# Reshaping a nanobody against 3-hydroxylacyl-ACP dehydratase

Our starting design was a 124-residue nanobody, modelled against a loop-rich surface of 3-hydroxylacyl-ACP dehydratase from Pseudomonadota. Every structure and binding effect here was predicted, and none was measured.

The target: MTPCPWPIDDLLPHGRPMILIDAVDGYTADGLQASVTVRAGDPFIDRDRGAPAHLAIEWMAQACGAFVGVEARRAGAPVRLGLLLGTRNFAARQPWFPVGTRVGIRVALVYRDGEMGVFDCAVTVAKGSAAGDTVAEAQLTVYQPQDARSLLENDT

The starting nanobody: EVQLVESGGGLVQPGGSLTLSCAASGFTVSRYGMAWYRQAPGKKRELVAGILVAGITSYMDSVKGRFTISRDNAKNSVYLQMNSLRAEDTAVYYCATDWGLDDDWEGGDDMRLWGQGTLVTVSS

The two are predicted to dock like this:
């Protein structure tokens, strides 16, 4: 696992406040570990209950995007647009991640065919009763066309 | 041809309601994070409400329980239902998406695609 030298802002095409990942902790040739702490007052976080379980889908999606962003930075290329096309087999073992939870997000590239990649994704919690255990998982499909114009209709 | 167009603004009395609409063309709203912002004269633009791809919503504290963001994928539109309006809700309201429109966008400080805005005036 290689330590990541880039802040998350340099790895995702999102703008604030839609960047939900705090950092990429490390990466490999086919995977990435990211982290976020659940904070009261952050967007999409319930002050009393914390993060709803299905927010993990967005954490996973951003971690996949960050993996592609790391590839771009290593190649000296700009970070490019991508789409979450689908989520398969999402499962969560708890309905909420309480405020204060340190969340780990692990993504692994399983299959890549041209412009499409499939990732196995898992969420772990570092503190509390489920420390180190997988508490959510899914398989995500990401599409990153070579020409971003295929994502959009645009004037020349 | 990629654009967001807001509508539904107007003059309303305190305690009234309005529905703002944001119609998107050239892209599919359900694939991106969408948000409503507002800017009152002399103030910084502030996030009012957001909706993620998975459907999770967020609101600024002063509008919780009064405003509702929603998405209609069949109409490729996002809405802001505003109830129990107050004078301090007076502002230009903007629809925005978290996605950049060109290949060299690197992420950053703000949403990349914005509508033109629609004026909401709450006065008694």
């Amino acid at each position: 696992m290689t330590p990541c030298p880039w802040p998350i802002d340099d790895l995702l095409p999102h703008g604030r406040p839609m960047i939900l990942i705090d950092a990429v902790d490390g990466y490999t040739a086919d995977g990435l570990q990211a982290s976020v702490t659940v904070r009261a007052g952050d967007p999409f976080i319930d002050r009393d209950r914390g993060a709803p379980a299905h927010l993990a889908i967005e954490w996973m999606a951003q971690a996949c995007g960050a993996f592609v962003g790391v590839e771009a930075r290593r190649a000296g290329a700009p970070v490019r647009l991508g789409l979450l096309l689908g989520t398969r087999n999402f499962a969560a073992r708890q309905p909420w991640f309480p405020v204060g939870t340190r969340v780990g997000i692990r993504v692994a590239l399983v299959y890549r065919d041209g412009e499409m990649g499939v990732f196995d994704c898992a969420v772990t919690v570092a503190k509390g009763s489920a420390a180190g255990d997988t508490v959510a998982e899914a398989q995500l499909t990401v599409y990153q066309p070579q020409d971003a114009r295929s994502l959009l209709e645009n004037d020349t | 041809e990629v654009q967001l167009v807001e509508s539904g603004g107007g003059l309303v009395q305190p305690g009234g309601s309005l529905t703002l609409s944001c119609a998107a063309s050239g892209f599919t709203v359900s694939r991106y994070g969408m948000a409503w912002y507002r800017q009152a004269p002399g103030k910084k633009r502030e996030l009012v409400a957001g909706i993620l791809v998975a459907g999770i919503t967020s609101y600024m504290d002063s509008v919780k329980g009064r405003f509702t963001i929603s998405r209609d994928n069949a109409k490729n539109s996002v809405y802001l239902q505003m109830n129990s309006l107050r004078a301090e809700d007076t502002a230009v309201y903007y629809c925005a998406t978290d996605w950049g429109l060109d290949d060299d966008w690197e992420g950053g400080d703000d949403m990349r695609l914005w509508g033109q805005g629609t004026l909401v005036t709450v006065s008694s």

Residues are numbered sequentially along each chain, rather than by an antibody scheme.

Let's look at how it sat. In the binder's CDR2, L52, I56 and S58 gathered around target F44. In CDR1, R31 and Y32 lay against target L83. The long CDR3 reached from target P13, H14 and M18 across to L81 and L152, while framework residue D61 formed a salt bridge with target R47. Each round began from the best design so far and was compared with it.

## Round 1: G26→R

We begin in CDR1, where G26 only grazed target L152 and E153. With arginine there, predicted binding improved, and the mutation was kept. R26 rested against target L152, while binder Y32 gained contact with target L81, and binder L101 with target A148 and R149. A long side chain probably supplied surface that glycine lacked.

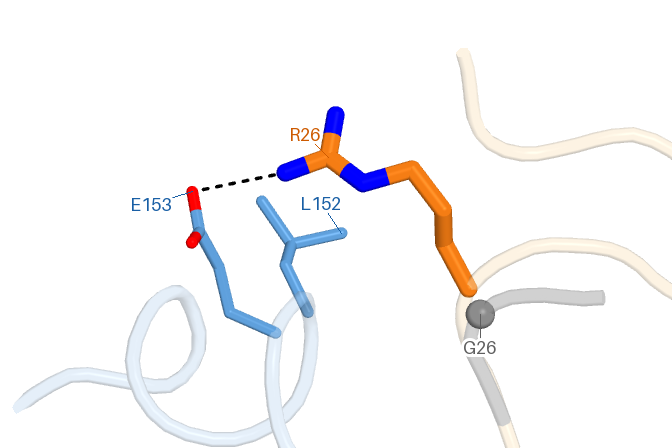
G26→R beside target L152 and E153, with the old side chain gray, the new one orange and target residues blue. Here and below, any dashes link polar atoms that lie close in one sampled model; the text follows the consensus of the predictions, so the two can differ.

## Round 2: A35→M + S58→L + M111→F

Binder A35 brushed target M18, and binder M111 lay against it. S58 touched target P43 and F44 and hydrogen-bonded to the F44 backbone. Together, the mutations made the modelled interaction far weaker and were dropped. The binder could no longer be placed reliably, and this round alone could not assign the blame.

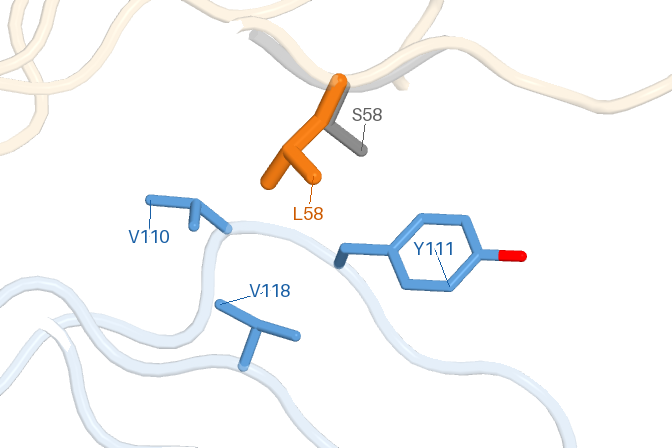
S58→L with target V110, Y111 and V118, the old binder laid onto the new pose.

## Round 3: I51→P

I51, in CDR2, had only marginal contact with target F44. Proline was predicted to be very harmful, leaving no trustworthy pose. It restricts the backbone and removes an amide hydrogen, so it may have distorted the strand supporting CDR2.

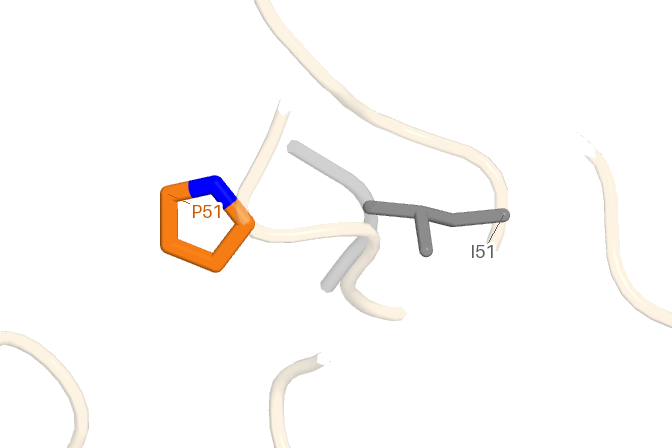
I51→P, the old binder laid onto the new pose, with no target residue near enough to draw.

## Round 4: S58→V

Here valine alone replaced the serine that hydrogen-bonded to the backbone of target F44. Predicted binding was greatly reduced, and the binder's placement became uncertain. Valine is only modestly larger but has no hydroxyl, which suggests that the hydrogen bond mattered.

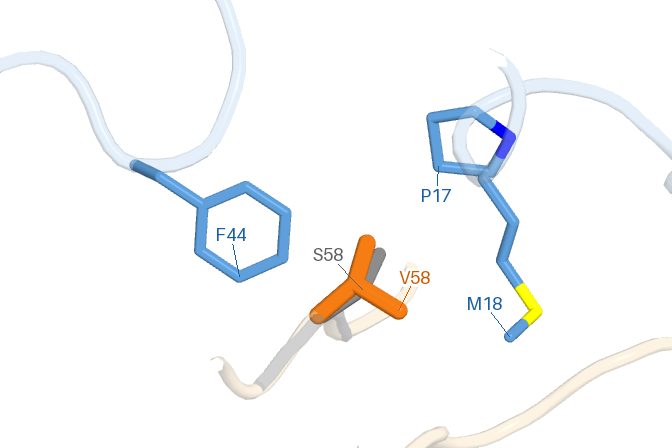
S58→V with target P17, M18 and F44, the old binder laid onto the new pose.

## Round 5: S58→R

The same serine, beside target P43 and F44, next became arginine. The modelled interaction got much weaker, with no dependable pose. Arginine can donate hydrogen bonds, but its donors probably lay too far out to replace serine's.

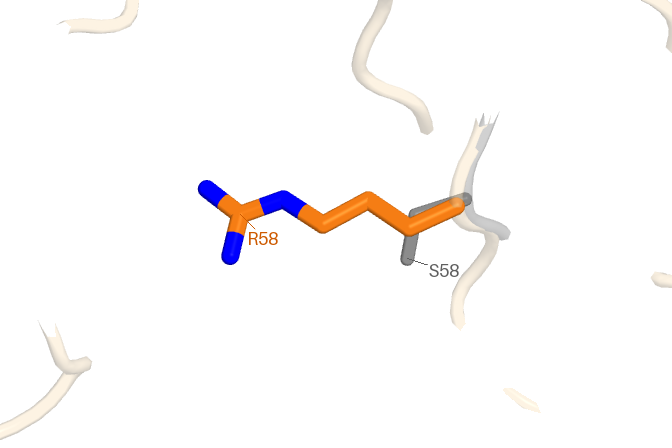
S58→R, the old binder laid onto the new pose, with no target residue near enough to draw.

## Round 6: S58→L

Leucine was now tried by itself in place of the serine at target P43 and F44. It was predicted to be very harmful, and no convincing pose emerged. A bulky side chain lacking the hydroxyl would therefore have been enough to account for round 2, though that did not clear its companions.

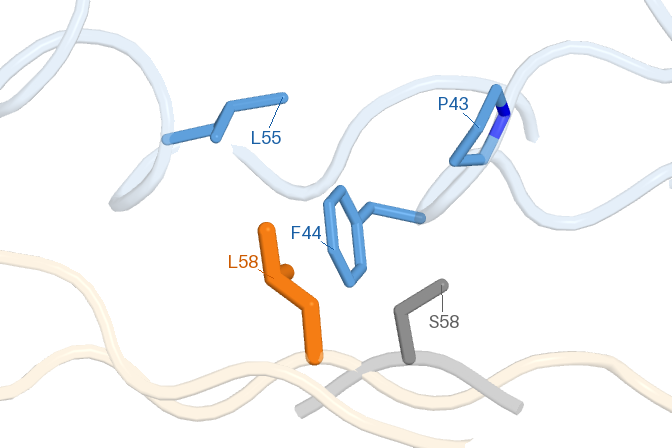
S58→L with target P43, F44 and L55.

## Round 7: D110→K

In CDR3, D110 skimmed target G15 and R16. Reversing its charge reduced predicted binding, so aspartate stayed. Lysine made the same faint contacts, but binder D98 lost a hydrogen bond to the backbone of target G15. A positive charge near target R16 may have unsettled the loop.

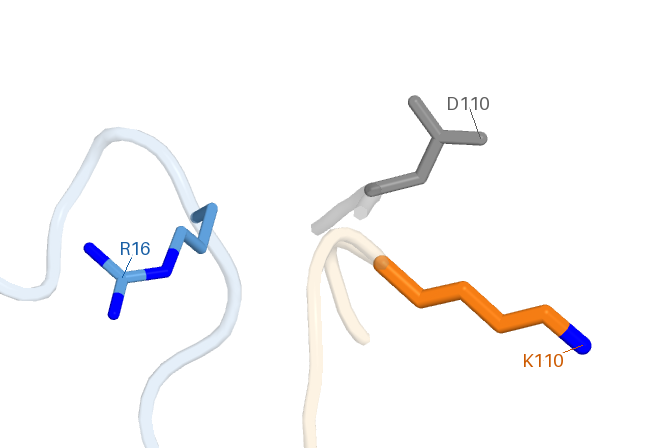
D110→K with target R16.

## Round 8: R31→F

Binder R31 leaned on target L83. Phenylalanine left predicted binding essentially unchanged and was not adopted. The ring reached target L85 as well as L83, so wider hydrophobic contact did not guarantee a gain.

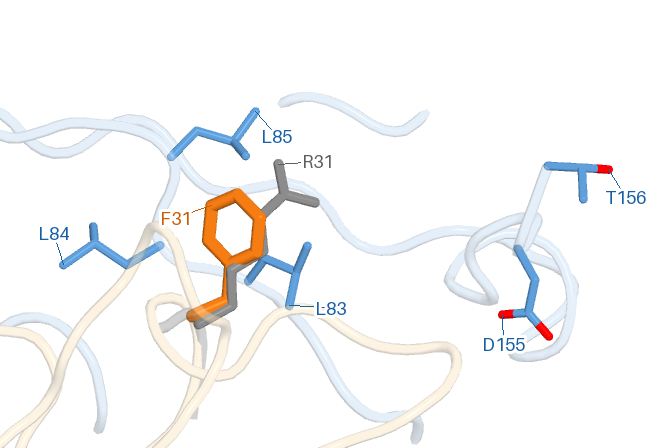
R31→F with target L83, L84, L85, D155 and T156.

## Round 9: G50→T

G50, at the start of CDR2, scarcely met target F44. With threonine, the modelled interaction became far weaker and the pose unreliable. Perhaps there was no room for a branched side chain beside that ring.

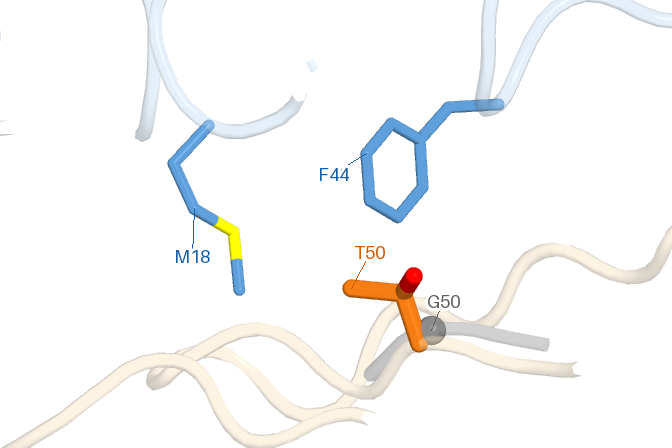
G50→T with target M18 and F44.

## Round 10: R31→Y + L52→H + S58→L

Binder R31 contacted target L83, L52 sat against target F44 and E58, and S58 bonded to the F44 backbone. The combination sharply reduced predicted binding and left the pose in doubt. S58→L had done that alone, so we learn little about the other two mutations.

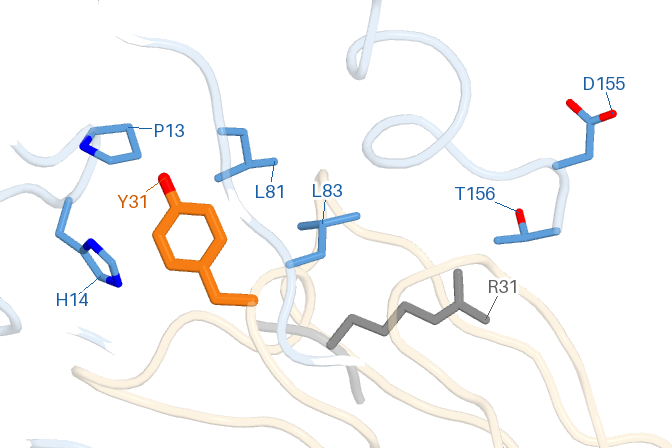
R31→Y with target P13, H14, L81, L83, D155 and T156.

## Round 11: A54→I

A54, in CDR2, had no consistent contact with the target. Isoleucine was predicted to be helpful, and it joined R26 in the best design so far. The new side chain reached target I57, apparently covering hydrophobic surface beyond alanine's reach.

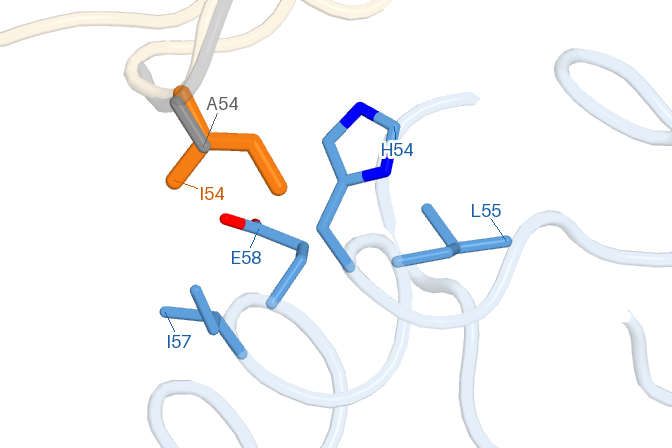
A54→I with target H54, L55, I57 and E58.

## Round 12: L101→V

L101, in CDR3, lay against target A148 and R149. Shortening it to valine was predicted to be harmless but no advance, so leucine stayed. Valine met target L152 instead, and binder W105 gained contact with target D10, L12 and V79. The gains and losses may have balanced.

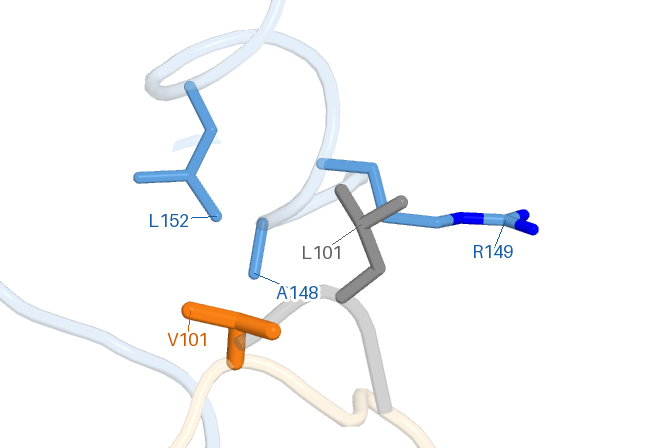
L101→V with target A148, R149 and L152.

## Round 13: D98→R

Binder D98 nestled against target H14 and hydrogen-bonded to the backbone of target G15. Arginine made the modelled interaction much weaker, with no reliable placement. A long, positive side chain probably could not reproduce the short aspartate's fit against this loop.

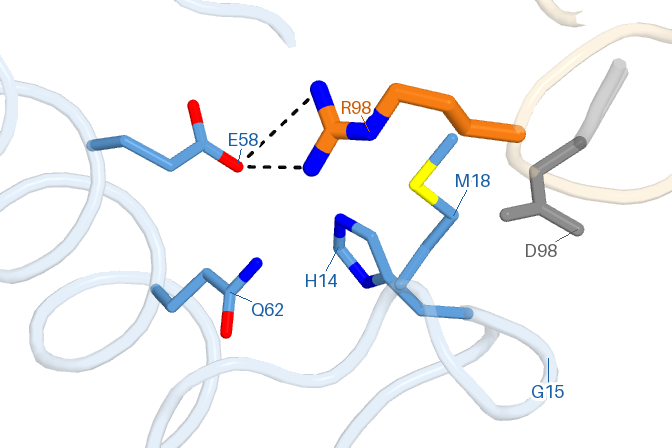
D98→R with target H14, G15, M18, E58 and Q62.

## Round 14: L52→M

Back in CDR2, L52 pressed against target F44 and E58. Predicted binding was reduced with methionine, and leucine was retained. M52 added contact with target L55, but the pose shifted. Binder D98 gained contacts with target G15 and M18 while nearing the like-charged target E58. Binder R26 and T28 lost hydrogen bonds to target E153, and R26 left target D155. Those costs seem to have outweighed the gains.

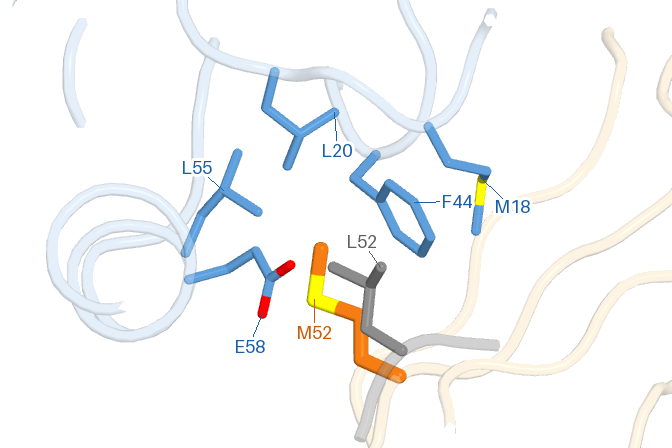
L52→M with target M18, L20, F44, L55 and E58.

## Round 15: G107→P

G107, in CDR3, made glancing contact with target D9 and L12. The modelled interaction got stronger with proline, which was carried forward. P107 settled against target D9 and D10. The backbone hydrogen bond with target R16 passed from binder G108 to D109, and binder L47 lost contact with target P17. Proline may have both added surface and steadied the loop, in contrast to its effect at position 51.

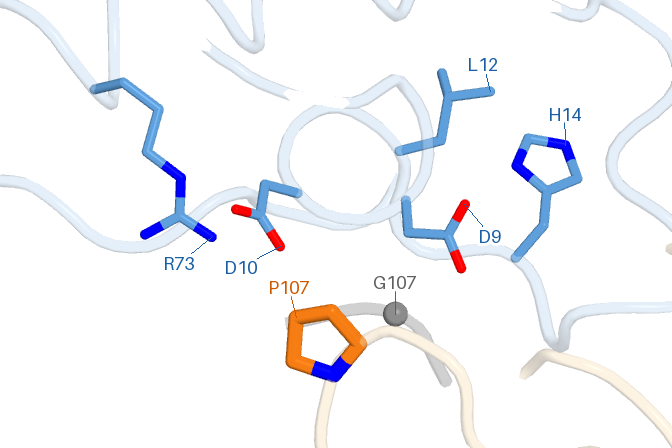
G107→P with target D9, D10, L12, H14 and R73.

## Round 16: S58→T + G100→N + L101→D

Binder S58 bonded to the backbone of target F44, G100 grazed target L81, and L101 rested on target A148 and R149. Predicted binding improved, and all three mutations were kept.

T58 preserved serine's contacts, including the hydrogen bond. N100 hydrogen-bonded to the backbone of target P13, and D101 still touched target A148. Binder D98 gained a hydrogen bond to target H14 and contact with target M18, while binder R26 settled against target E153.

No single mutation can take the credit. But notice that threonine is shaped much like valine and carries a hydroxyl, which supports the idea that position 58 needed a short hydrogen-bonding side chain.

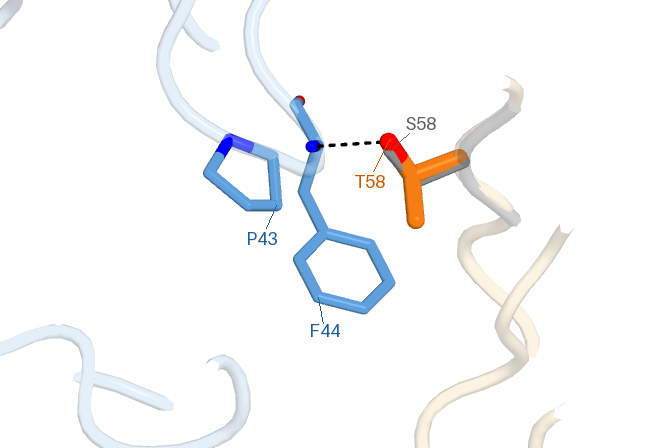
S58→T with target P43 and F44.

## Round 17: W105→R

W105, in CDR3, spread across target D10, L12, P13 and V79 and hydrogen-bonded to the V79 backbone. Arginine was predicted to be harmful and was set aside. It kept contact with target P13 and bonded to the backbone of target L12, but lost the rest. A slender chain was probably a poor substitute for the broad ring.

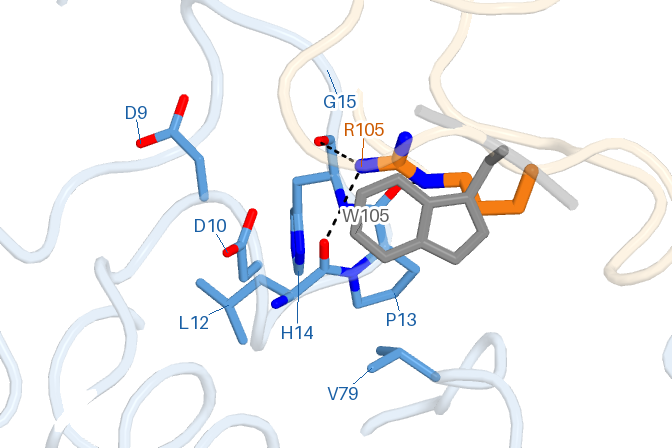
W105→R with target D9, D10, L12, P13, H14, G15 and V79.

## Round 18: Y32→R

Y32, in CDR1, lay on target L81 and L83. Arginine greatly reduced predicted binding, so tyrosine remained. R32 found no lasting contact, and although binder W99 picked up target L81, binder R26 lost its hold on target E153. The leucines likely suited an aromatic ring much better than a charge.

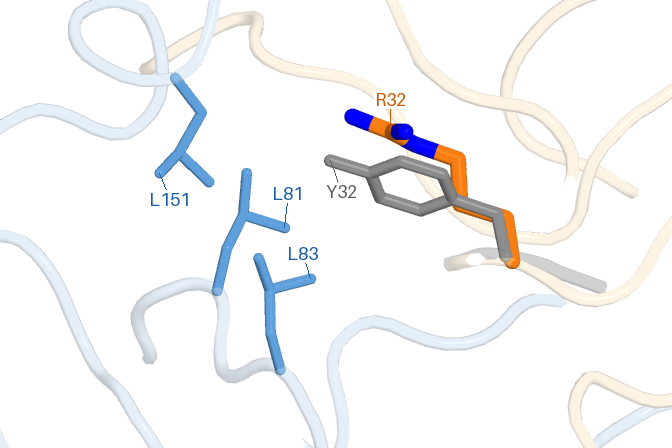
Y32→R with target L81, L83 and L151.

## The best design: G26→R + A54→I + S58→T + G100→N + L101→D + G107→P

The design from round 16 was the best overall. Its predicted binding was greatly improved over the start, and its interface was modelled with confidence.

Its sequence: EVQLVESGGGLVQPGGSLTLSCAASRFTVSRYGMAWYRQAPGKKRELVAGILVIGITTYMDSVKGRFTISRDNAKNSVYLQMNSLRAEDTAVYYCATDWNDDDDWEPGDDMRLWGQGTLVTVSS

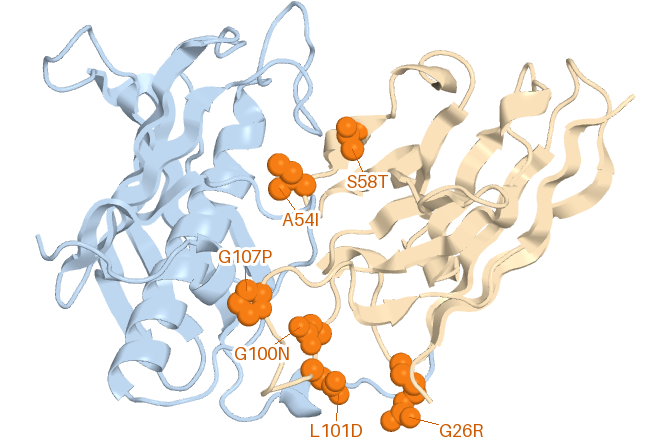
The whole final complex, with the target pale blue, the binder pale orange and side chains that differ from the start as orange spheres.

## What this target wants from a binder

So what should we take away? Around target F44, the predictions favor a closely fitted CDR2: glycine at 50, isoleucine at 51, leucine at 52 and a small hydroxyl-bearing residue, serine or threonine, at 58. Position 54 benefits from a hydrophobic side chain long enough to reach target I57.

Along target D9 to M18, they favor a CDR3 with aspartate at 98, a broad tryptophan ring at 105 and proline at 107. Binder N100 and D101 are supported only as a set with T58. In CDR1, they favor arginine at 26, beside target L152 and E153, and tyrosine at 32, over target L81 and L83. Binder positions 31 and 101 appear more forgiving.

The predictions argue against losing the hydroxyl at binder position 58, adding bulk at 50, placing proline at 51 or methionine at 52, and introducing positive side chains at 32, 98, 105 or 110.